# Designing a Minibinder Against Hydrogenase Maturation Protease

Our target was a hydrogenase maturation protease from Gammaproteobacteria.

Target sequence: MVRSAHPTPMSHKSILILGVGSPFGADRLGWQAVAALERQSLAAQFPDLDIRFEQSDRPGSRLLTLLGQADAAIIIDAMRAGLPAGSVRRFAVDELDAESGLMSTHGFGVADALALGQALGGLPGEMVVVGIEMGEGELAVESQAALLELVQGELGRM

Starting binder sequence: SPYTEEEAEEMIEEIMREYMRYLRRAFKRLMAQGASDDELLEMADKFFDFLIRELVGLGVVPEDDEELIDEIREEYEVKMRRLLRELRR

Modelled complex:
Amino acid sequence: MVRSAHPTPMSHKSILILGVGSPFGADRLGWQAVAALERQSLAAQFPDLDIRFEQSDRPGSRLLTLLGQADAAIIIDAMRAGLPAGSVRRFAVDELDAESGLMSTHGFGVADALALGQALGGLPGEMVVVGIEMGEGELAVESQAALLELVQGELGRM
Amino acid sequence: SPYTEEEAEEMIEEIMREYMRYLRRAFKRLMAQGASDDELLEMADKFFDFLIRELVGLGVVPEDDEELIDEIREEYEVKMRRLLRELRR
């Protein structure tokens, strides 16, 4: 294999867009969100980023493994914030400790996993969490549009 | 529980191994920073809390099964103390 025969292209910053969900109950919003985003050709909009989409049904140790492989991450999960169903809200990681009850729909939630990861080190240098207010049925088109706009904004700052 | 007893036991052992790897890394870092024995044990307690919460959240361990949680705690304590002895050599 002749990898060094050509100039190596500049490294693309690796971005993980991760939807967290549970097979138990109706909490699949994170997975629906990632599926909707995957259809939007984000790689073409951000050619300098290496964007990877993943879904996880185990937010604990599995989530930390996925995060450790990326330079930055956008973590999408369901929330219960008392907002209209399908509302989309951004959280910085340090805001999440104060609002961990909002994202604990899975028993051991994203906030818990990030606290463990902080103690271990090795988390991506840039992370945001996006909450989607729980409701009935599938993720609405309006919510998908709001989610896309929010994610495009985050990717533009990465 | 969505798991057979055998499946749950295998998952507990797998996740226990992962948490021992996490704890080893945390202990090495804290010891290099001059952490006291009390600080090391406090970190071990936090990791055990995460371990149990993960197992409960996955549906592997019922949250009200105090006997099983105590068994897991006892195994964790044995492994954690063995780890400390190894790192202090």

Every structure and binding effect described here was predicted by computation rather than measured.

## The contacts around target A119, L116 and S61

Let's begin with R29Y, in the binder's first helix. It probably impaired binding severely relative to the starting design, our first reference. The arginine had donated a hydrogen bond to the backbone of target A119, and with tyrosine the binder could not be placed reliably. Perhaps a rigid ring could not reach the backbone as a long, flexible arginine did.

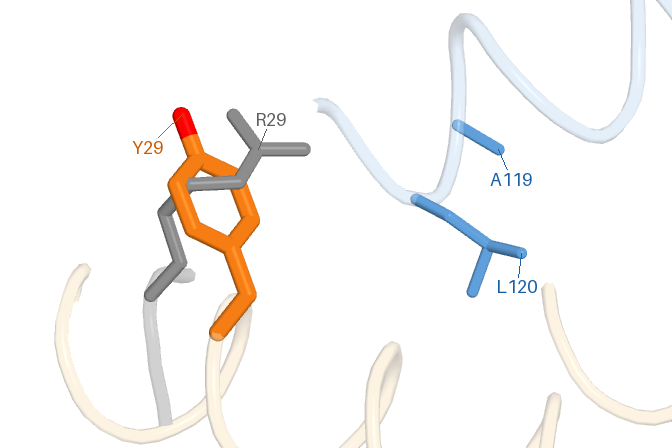
R29Y near target A119 and L120, with the old side chain in gray, the new one in orange and target residues in blue. Only one of the repeated predictions is pictured each time, with dashes for its possible hydrogen bonds; the discussion ignores those that don't recur across predictions.

Grafting Y19F and L58I onto the reference loosened its predicted grip. In the first helix, F19 lay against target L116 just as tyrosine had. In the second, L58 had rested on target R58, while I58 found no lasting partner. That loss made the branched isoleucine the likelier cause, though neither substitution was tested alone.

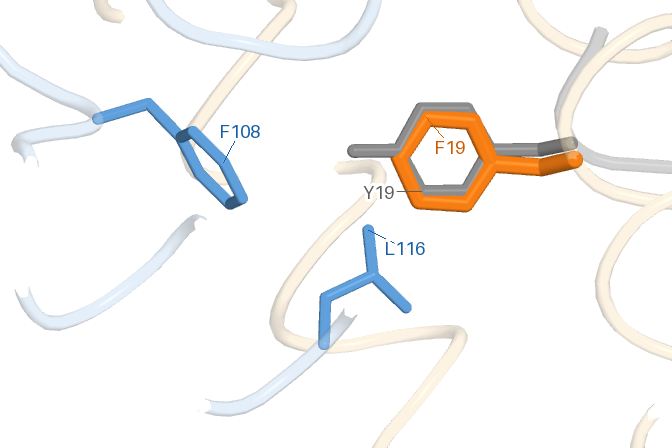
Y19F beside target F108 and L116.

Next came E54F, in the second helix. Per the model, binding moved sharply downward. The glutamate had nestled against target G60 and F108 and hydrogen-bonded to both the backbone and side chain of S61. Phenylalanine is bulkier and cannot form those bonds, which may explain why no convincing complex emerged.

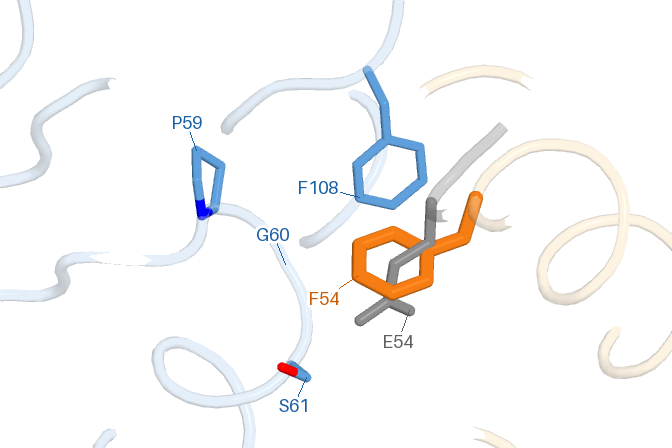
E54F among target P59, G60, S61 and F108.

Computationally, the binder carrying F50L, one turn earlier, bound comparably to the reference. The ring had covered target F108, A115 and L116; leucine met F108, D112 and L116. Elsewhere, binder R25 and R29 gained hydrogen bonds to the target backbone, while E18 lost its bond to target S61. A smaller hydrophobic side chain seemed adequate, but it was not carried forward.

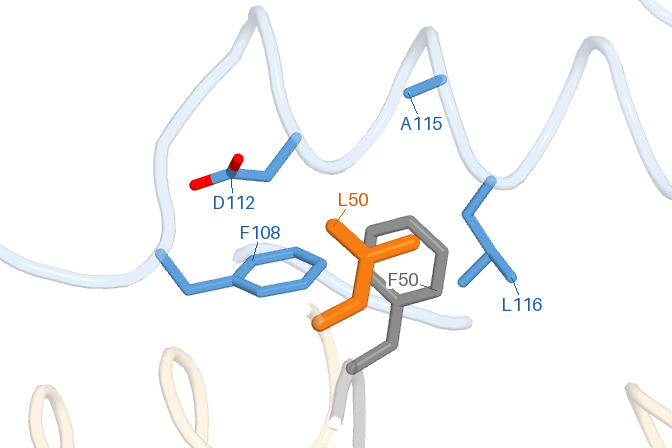
F50L with target F108, D112, A115 and L116.

For E18R with Y22D, both in the first helix, the predicted call was worse. Binder E18 had hydrogen-bonded to target S61, which arginine only grazed. Y22 had leaned on target S61 and L120, and aspartate kept only L120. Binder Y19 also left target L116. These thinner contacts plausibly accounted for the decline, though we could not divide the blame.

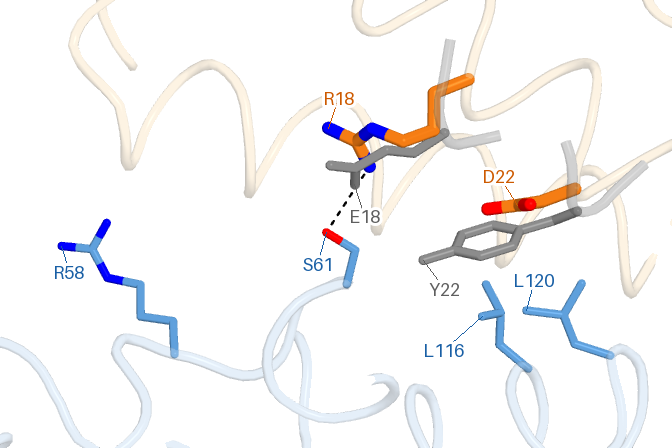
Y22D and E18R near target R58, S61, L116 and L120.

## The polar contacts and the patch at target F108

Under R29Y and R53N together, the modelled interface became much weaker. Binder R29 had bonded to the backbone of target A119, and R53, in the second helix, had formed a salt bridge with target D112. The variant had no dependable placement. Since R29Y alone had already been very damaging, we learned little about the asparagine.

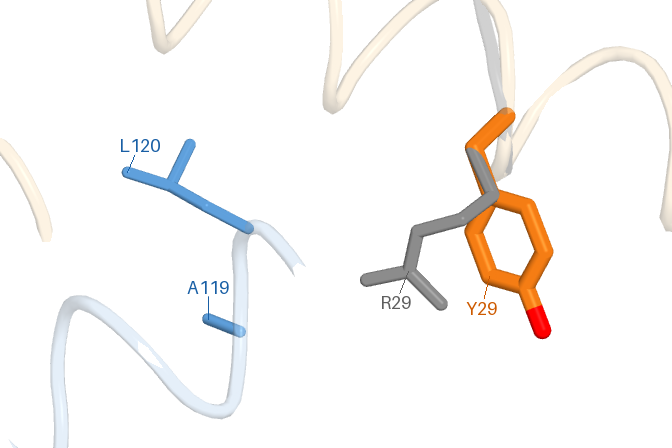
R29Y near target A119 and L120, with the variant laid onto the earlier design's pose.

R29W with R53H probably impaired binding greatly as well. The binding geometry was too uncertain to assign new contacts. Both long, charged arginines had become rings, which presumably were poor replacements for reaching the target's A119 backbone and the carboxylate of D112.

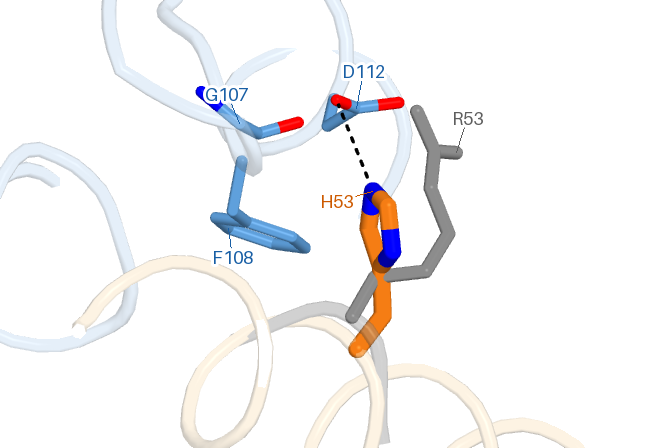
R53H beside target G107, F108 and D112.

Grafting E18Q, Y22F and E54T onto the reference loosened its computed grip drastically. All three original residues had touched target S61, the two glutamates through hydrogen bonds, and the variant settled into no trustworthy arrangement. Threonine may have been too short to bond as E54 had, but this trial did not isolate it.

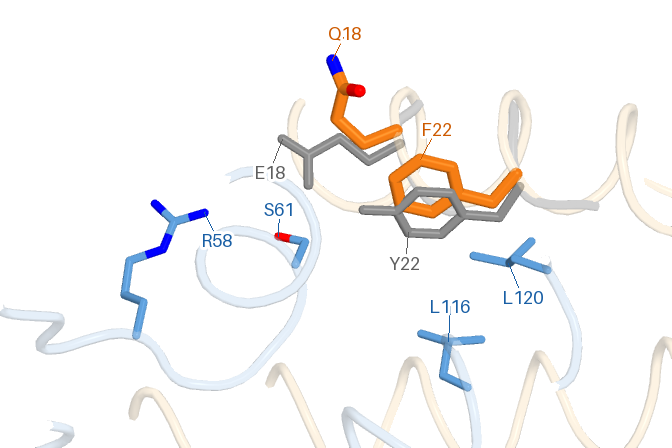
Y22F and E18Q near target R58, S61, L116 and L120, with the variant laid onto the earlier design's pose.

Per the model, binding after P2D and F50N moved far downward. P2, in a loop near the binder's N-terminus, had sat against target F24, and F50 against target F108, A115 and L116. The variant's position was unresolved. Leucine had been tolerated at binder position 50, so a reasonable inference was that these oily surfaces disfavored polar partners, at one position or both.

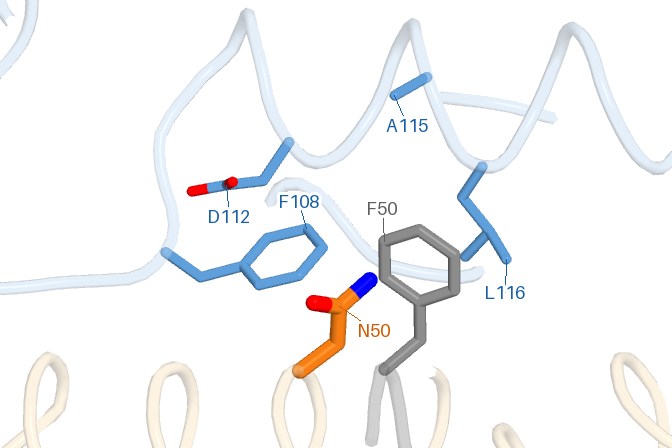
F50N facing target F108, D112, A115 and L116.

## The surfaces at target L64 and L120

Computationally, the binder carrying Y19S and Y22L bound more favorably than the reference, which was still the starting design. Y19 had rested on target L116, whereas serine just brushed S61. Binder position 22 kept target S61 but exchanged L120 for L64 and T65.

The neighbors adjusted too. Binder A26 replaced R25 against target L120, R29 moved its backbone bond from target A119 to G121, and E18 traded its bond to target S61 for contact with R62. Removing two large rings may have let the first helix seat differently. Both substitutions entered the reference.

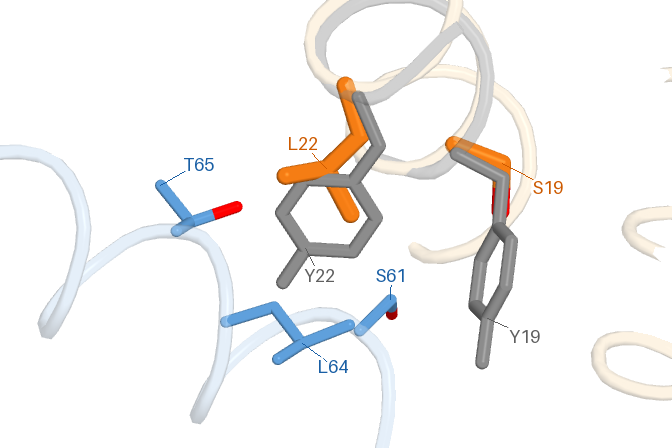
Y22L and Y19S with target S61, L64 and T65, the old binder laid onto the new pose.

For M43I, in the second helix, the predicted call was much better, and this design became the reference. Methionine had pressed against target L120, while isoleucine only skimmed A119 and L120. This substitution came alone, so it earned the credit, yet the contacts did not explain so large a gain.

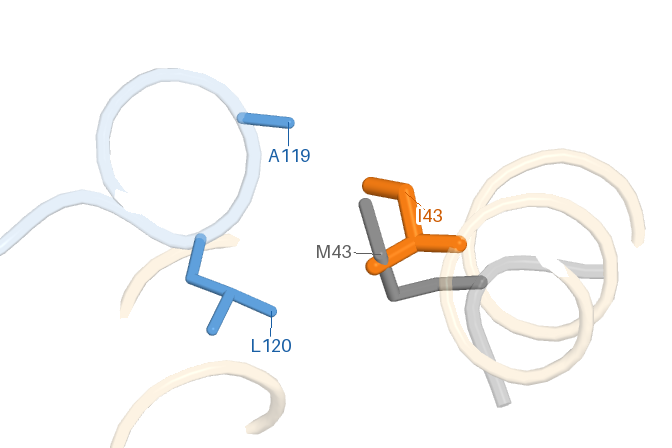
M43I next to target A119 and L120.

## The region around target R58 to S61

Under E54Q, the predicted interface became neither stronger nor weaker, and the reference stayed as it was. Glutamine remained against target G60 and kept both hydrogen bonds to S61, while binder E18 gained bonds to target S61 and the R62 backbone. Recall phenylalanine at this position: together, the two trials suggested that hydrogen bonding mattered more than negative charge.

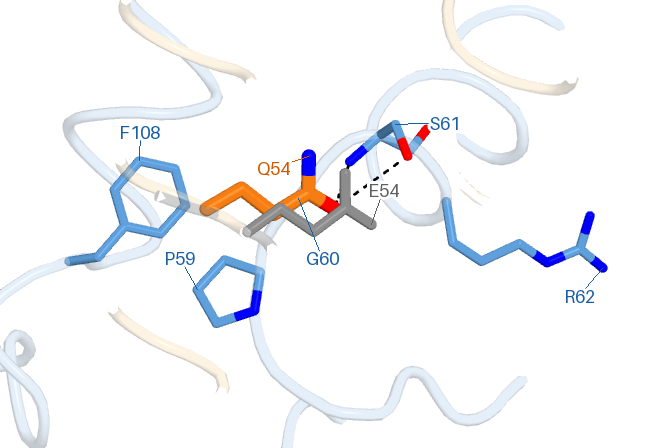
E54Q among target P59, G60, S61, R62 and F108.

Combining M11L, R53A and E54Q probably impaired binding severely. Binder position 11, in the first helix, had no persistent target contact before or after. A53 touched target P59 and F108 but lacked arginine's salt bridge to D112. The binder shifted: Q54 merely grazed target P59, and E18 let go of target S61, R62 and T65, although the first helix gained contacts at target A119 and L120. With E54Q neutral by itself, the missing salt bridge was the leading suspect.

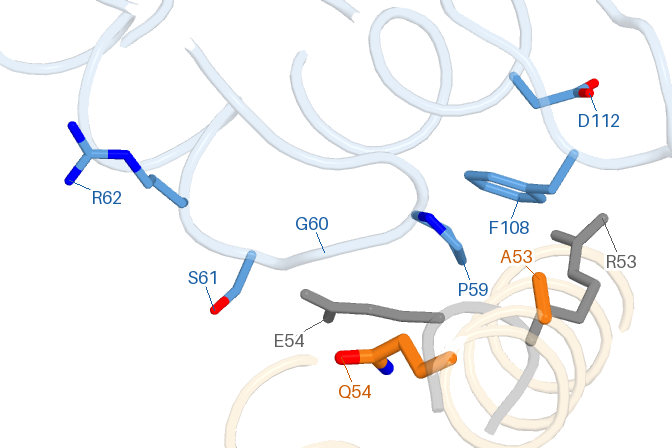
E54Q and R53A near target P59, G60, S61, F108 and D112.

Grafting E18N, L22F and A26W onto the reference's first helix greatly loosened its expected grip. E18 had engaged target S61, R62 and T65; L22 had fitted against target S61, L64 and T65; and A26 had met target L120. No credible bound arrangement remained. The new rings may have crowded this face, and the shorter asparagine may have fallen out of reach.

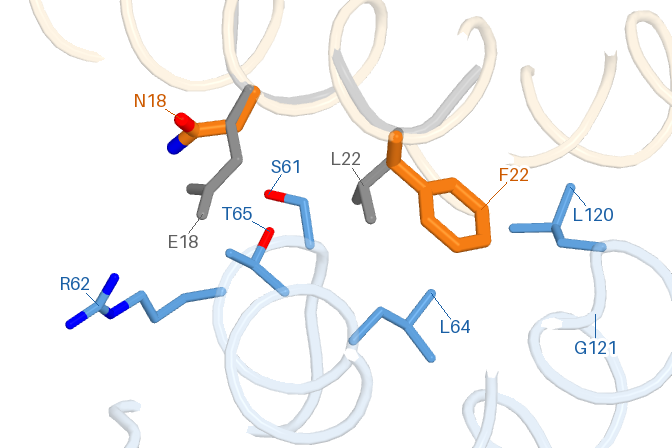
L22F and E18N near target S61, R62, L64 and T65, with the variant laid onto the earlier design's pose.

Computationally, the binder carrying A26R, R53F and E54Q bound less favorably than the reference. It also docked differently. Binder position 26 left target L120, its arginine pairing with D112 and bonding to the backbones of target A98 and G107. Position 53 gave up target F108 and D112 for S61, and Q54 bonded to the target backbone at G60, S61 and L64. The new polar contacts apparently did not compensate for the arrangement they replaced.

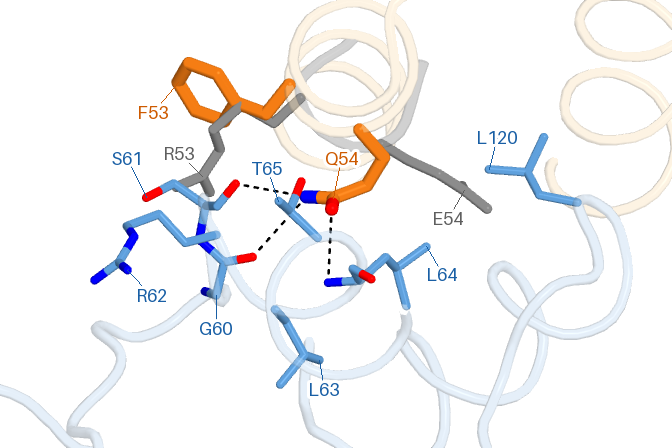
E54Q and R53F with target G60, S61 and L64, the old binder laid onto the new pose.

For F47Y, R53V and L58F, all in the second helix, the predicted call was much worse. Y47 retained target L116 and L120. V53 kept target F108 but lost the salt bridge to D112, and F58 only brushed target S22, D57 and R58, where leucine had sat against the latter two. Binder L22 and E54 also lost packing against target T65 and S61, respectively. The salt bridge was again a plausible cause, though not an isolated one.

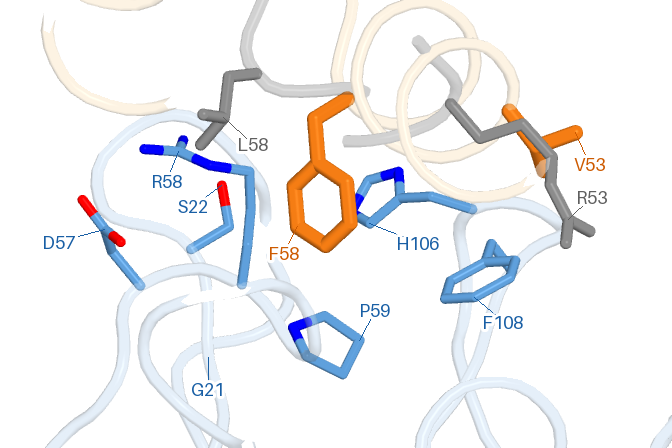
L58F and R53V near target S22, D57, R58 and F108.

Under R25Q, E54Q and G57A, the modelled interface became stronger, and all three joined the reference. Binder position 25, in the first helix, had no regular target partner either way. Q54 kept its bonds to target S61 and touched F108. In the second helix, A57 preserved glycine's backbone hydrogen bond to target R58 and added contact with F108. Binder E18 gained the same bonds as with E54Q alone, while L22 lost target T65.

Because E54Q alone had been neutral, alanine's extra methyl group and its preference for helices offered an attractive explanation. Still, the credit belonged to the combination.

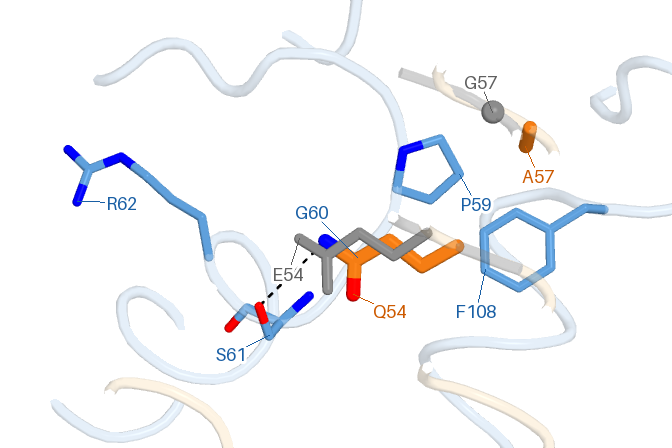
E54Q and G57A among target P59, G60, S61, R62 and F108.

## The interface as a whole

That design was the best overall. It carried Y19S, Y22L, R25Q, M43I, E54Q and G57A, had a confidently modelled interface, and was predicted to bind far better than the start.

Final binder sequence: SPYTEEEAEEMIEEIMRESMRLLRQAFKRLMAQGASDDELLEIADKFFDFLIRQLVALGVVPEDDEELIDEIREEYEVKMRRLLRELRR

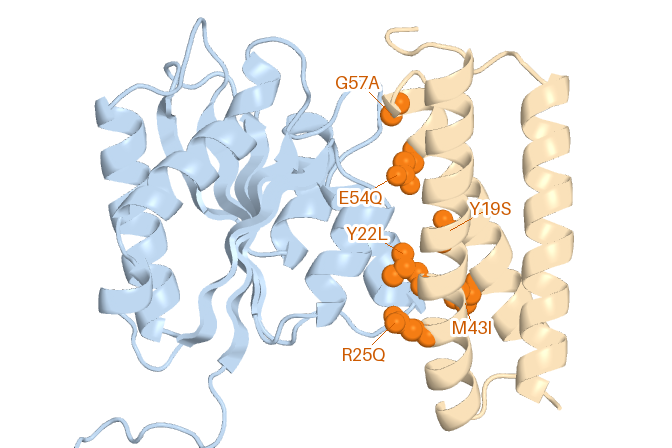
The final complex, with the target in pale blue, the binder in pale orange and side chains that differ from the start as orange spheres.

So what did this target want? The predictions favored hydrophobic cover for target F108, L116, A119 and L120, supplied by binder F47 and F50 with A26, I43 and A57 around them. Leucine was tolerated at binder position 50 in the starting design. Binder P2 and L58 rested on target F24 and R58, and the smaller pair S19 and L22 was preferred to two tyrosines.

They also favored polar side chains with reach: glutamate or glutamine at binder position 54 for target S61, E18 for target S61, R62 and T65, R29 for the target backbone near L120, and R53 for target D112.

The clearest things to avoid were aromatic rings at binder positions 29 and 54. More tentatively, since these came only in combinations, the predictions disfavored replacing binder R53, E18 or L58, making position 50 polar, or adding bulk at position 26.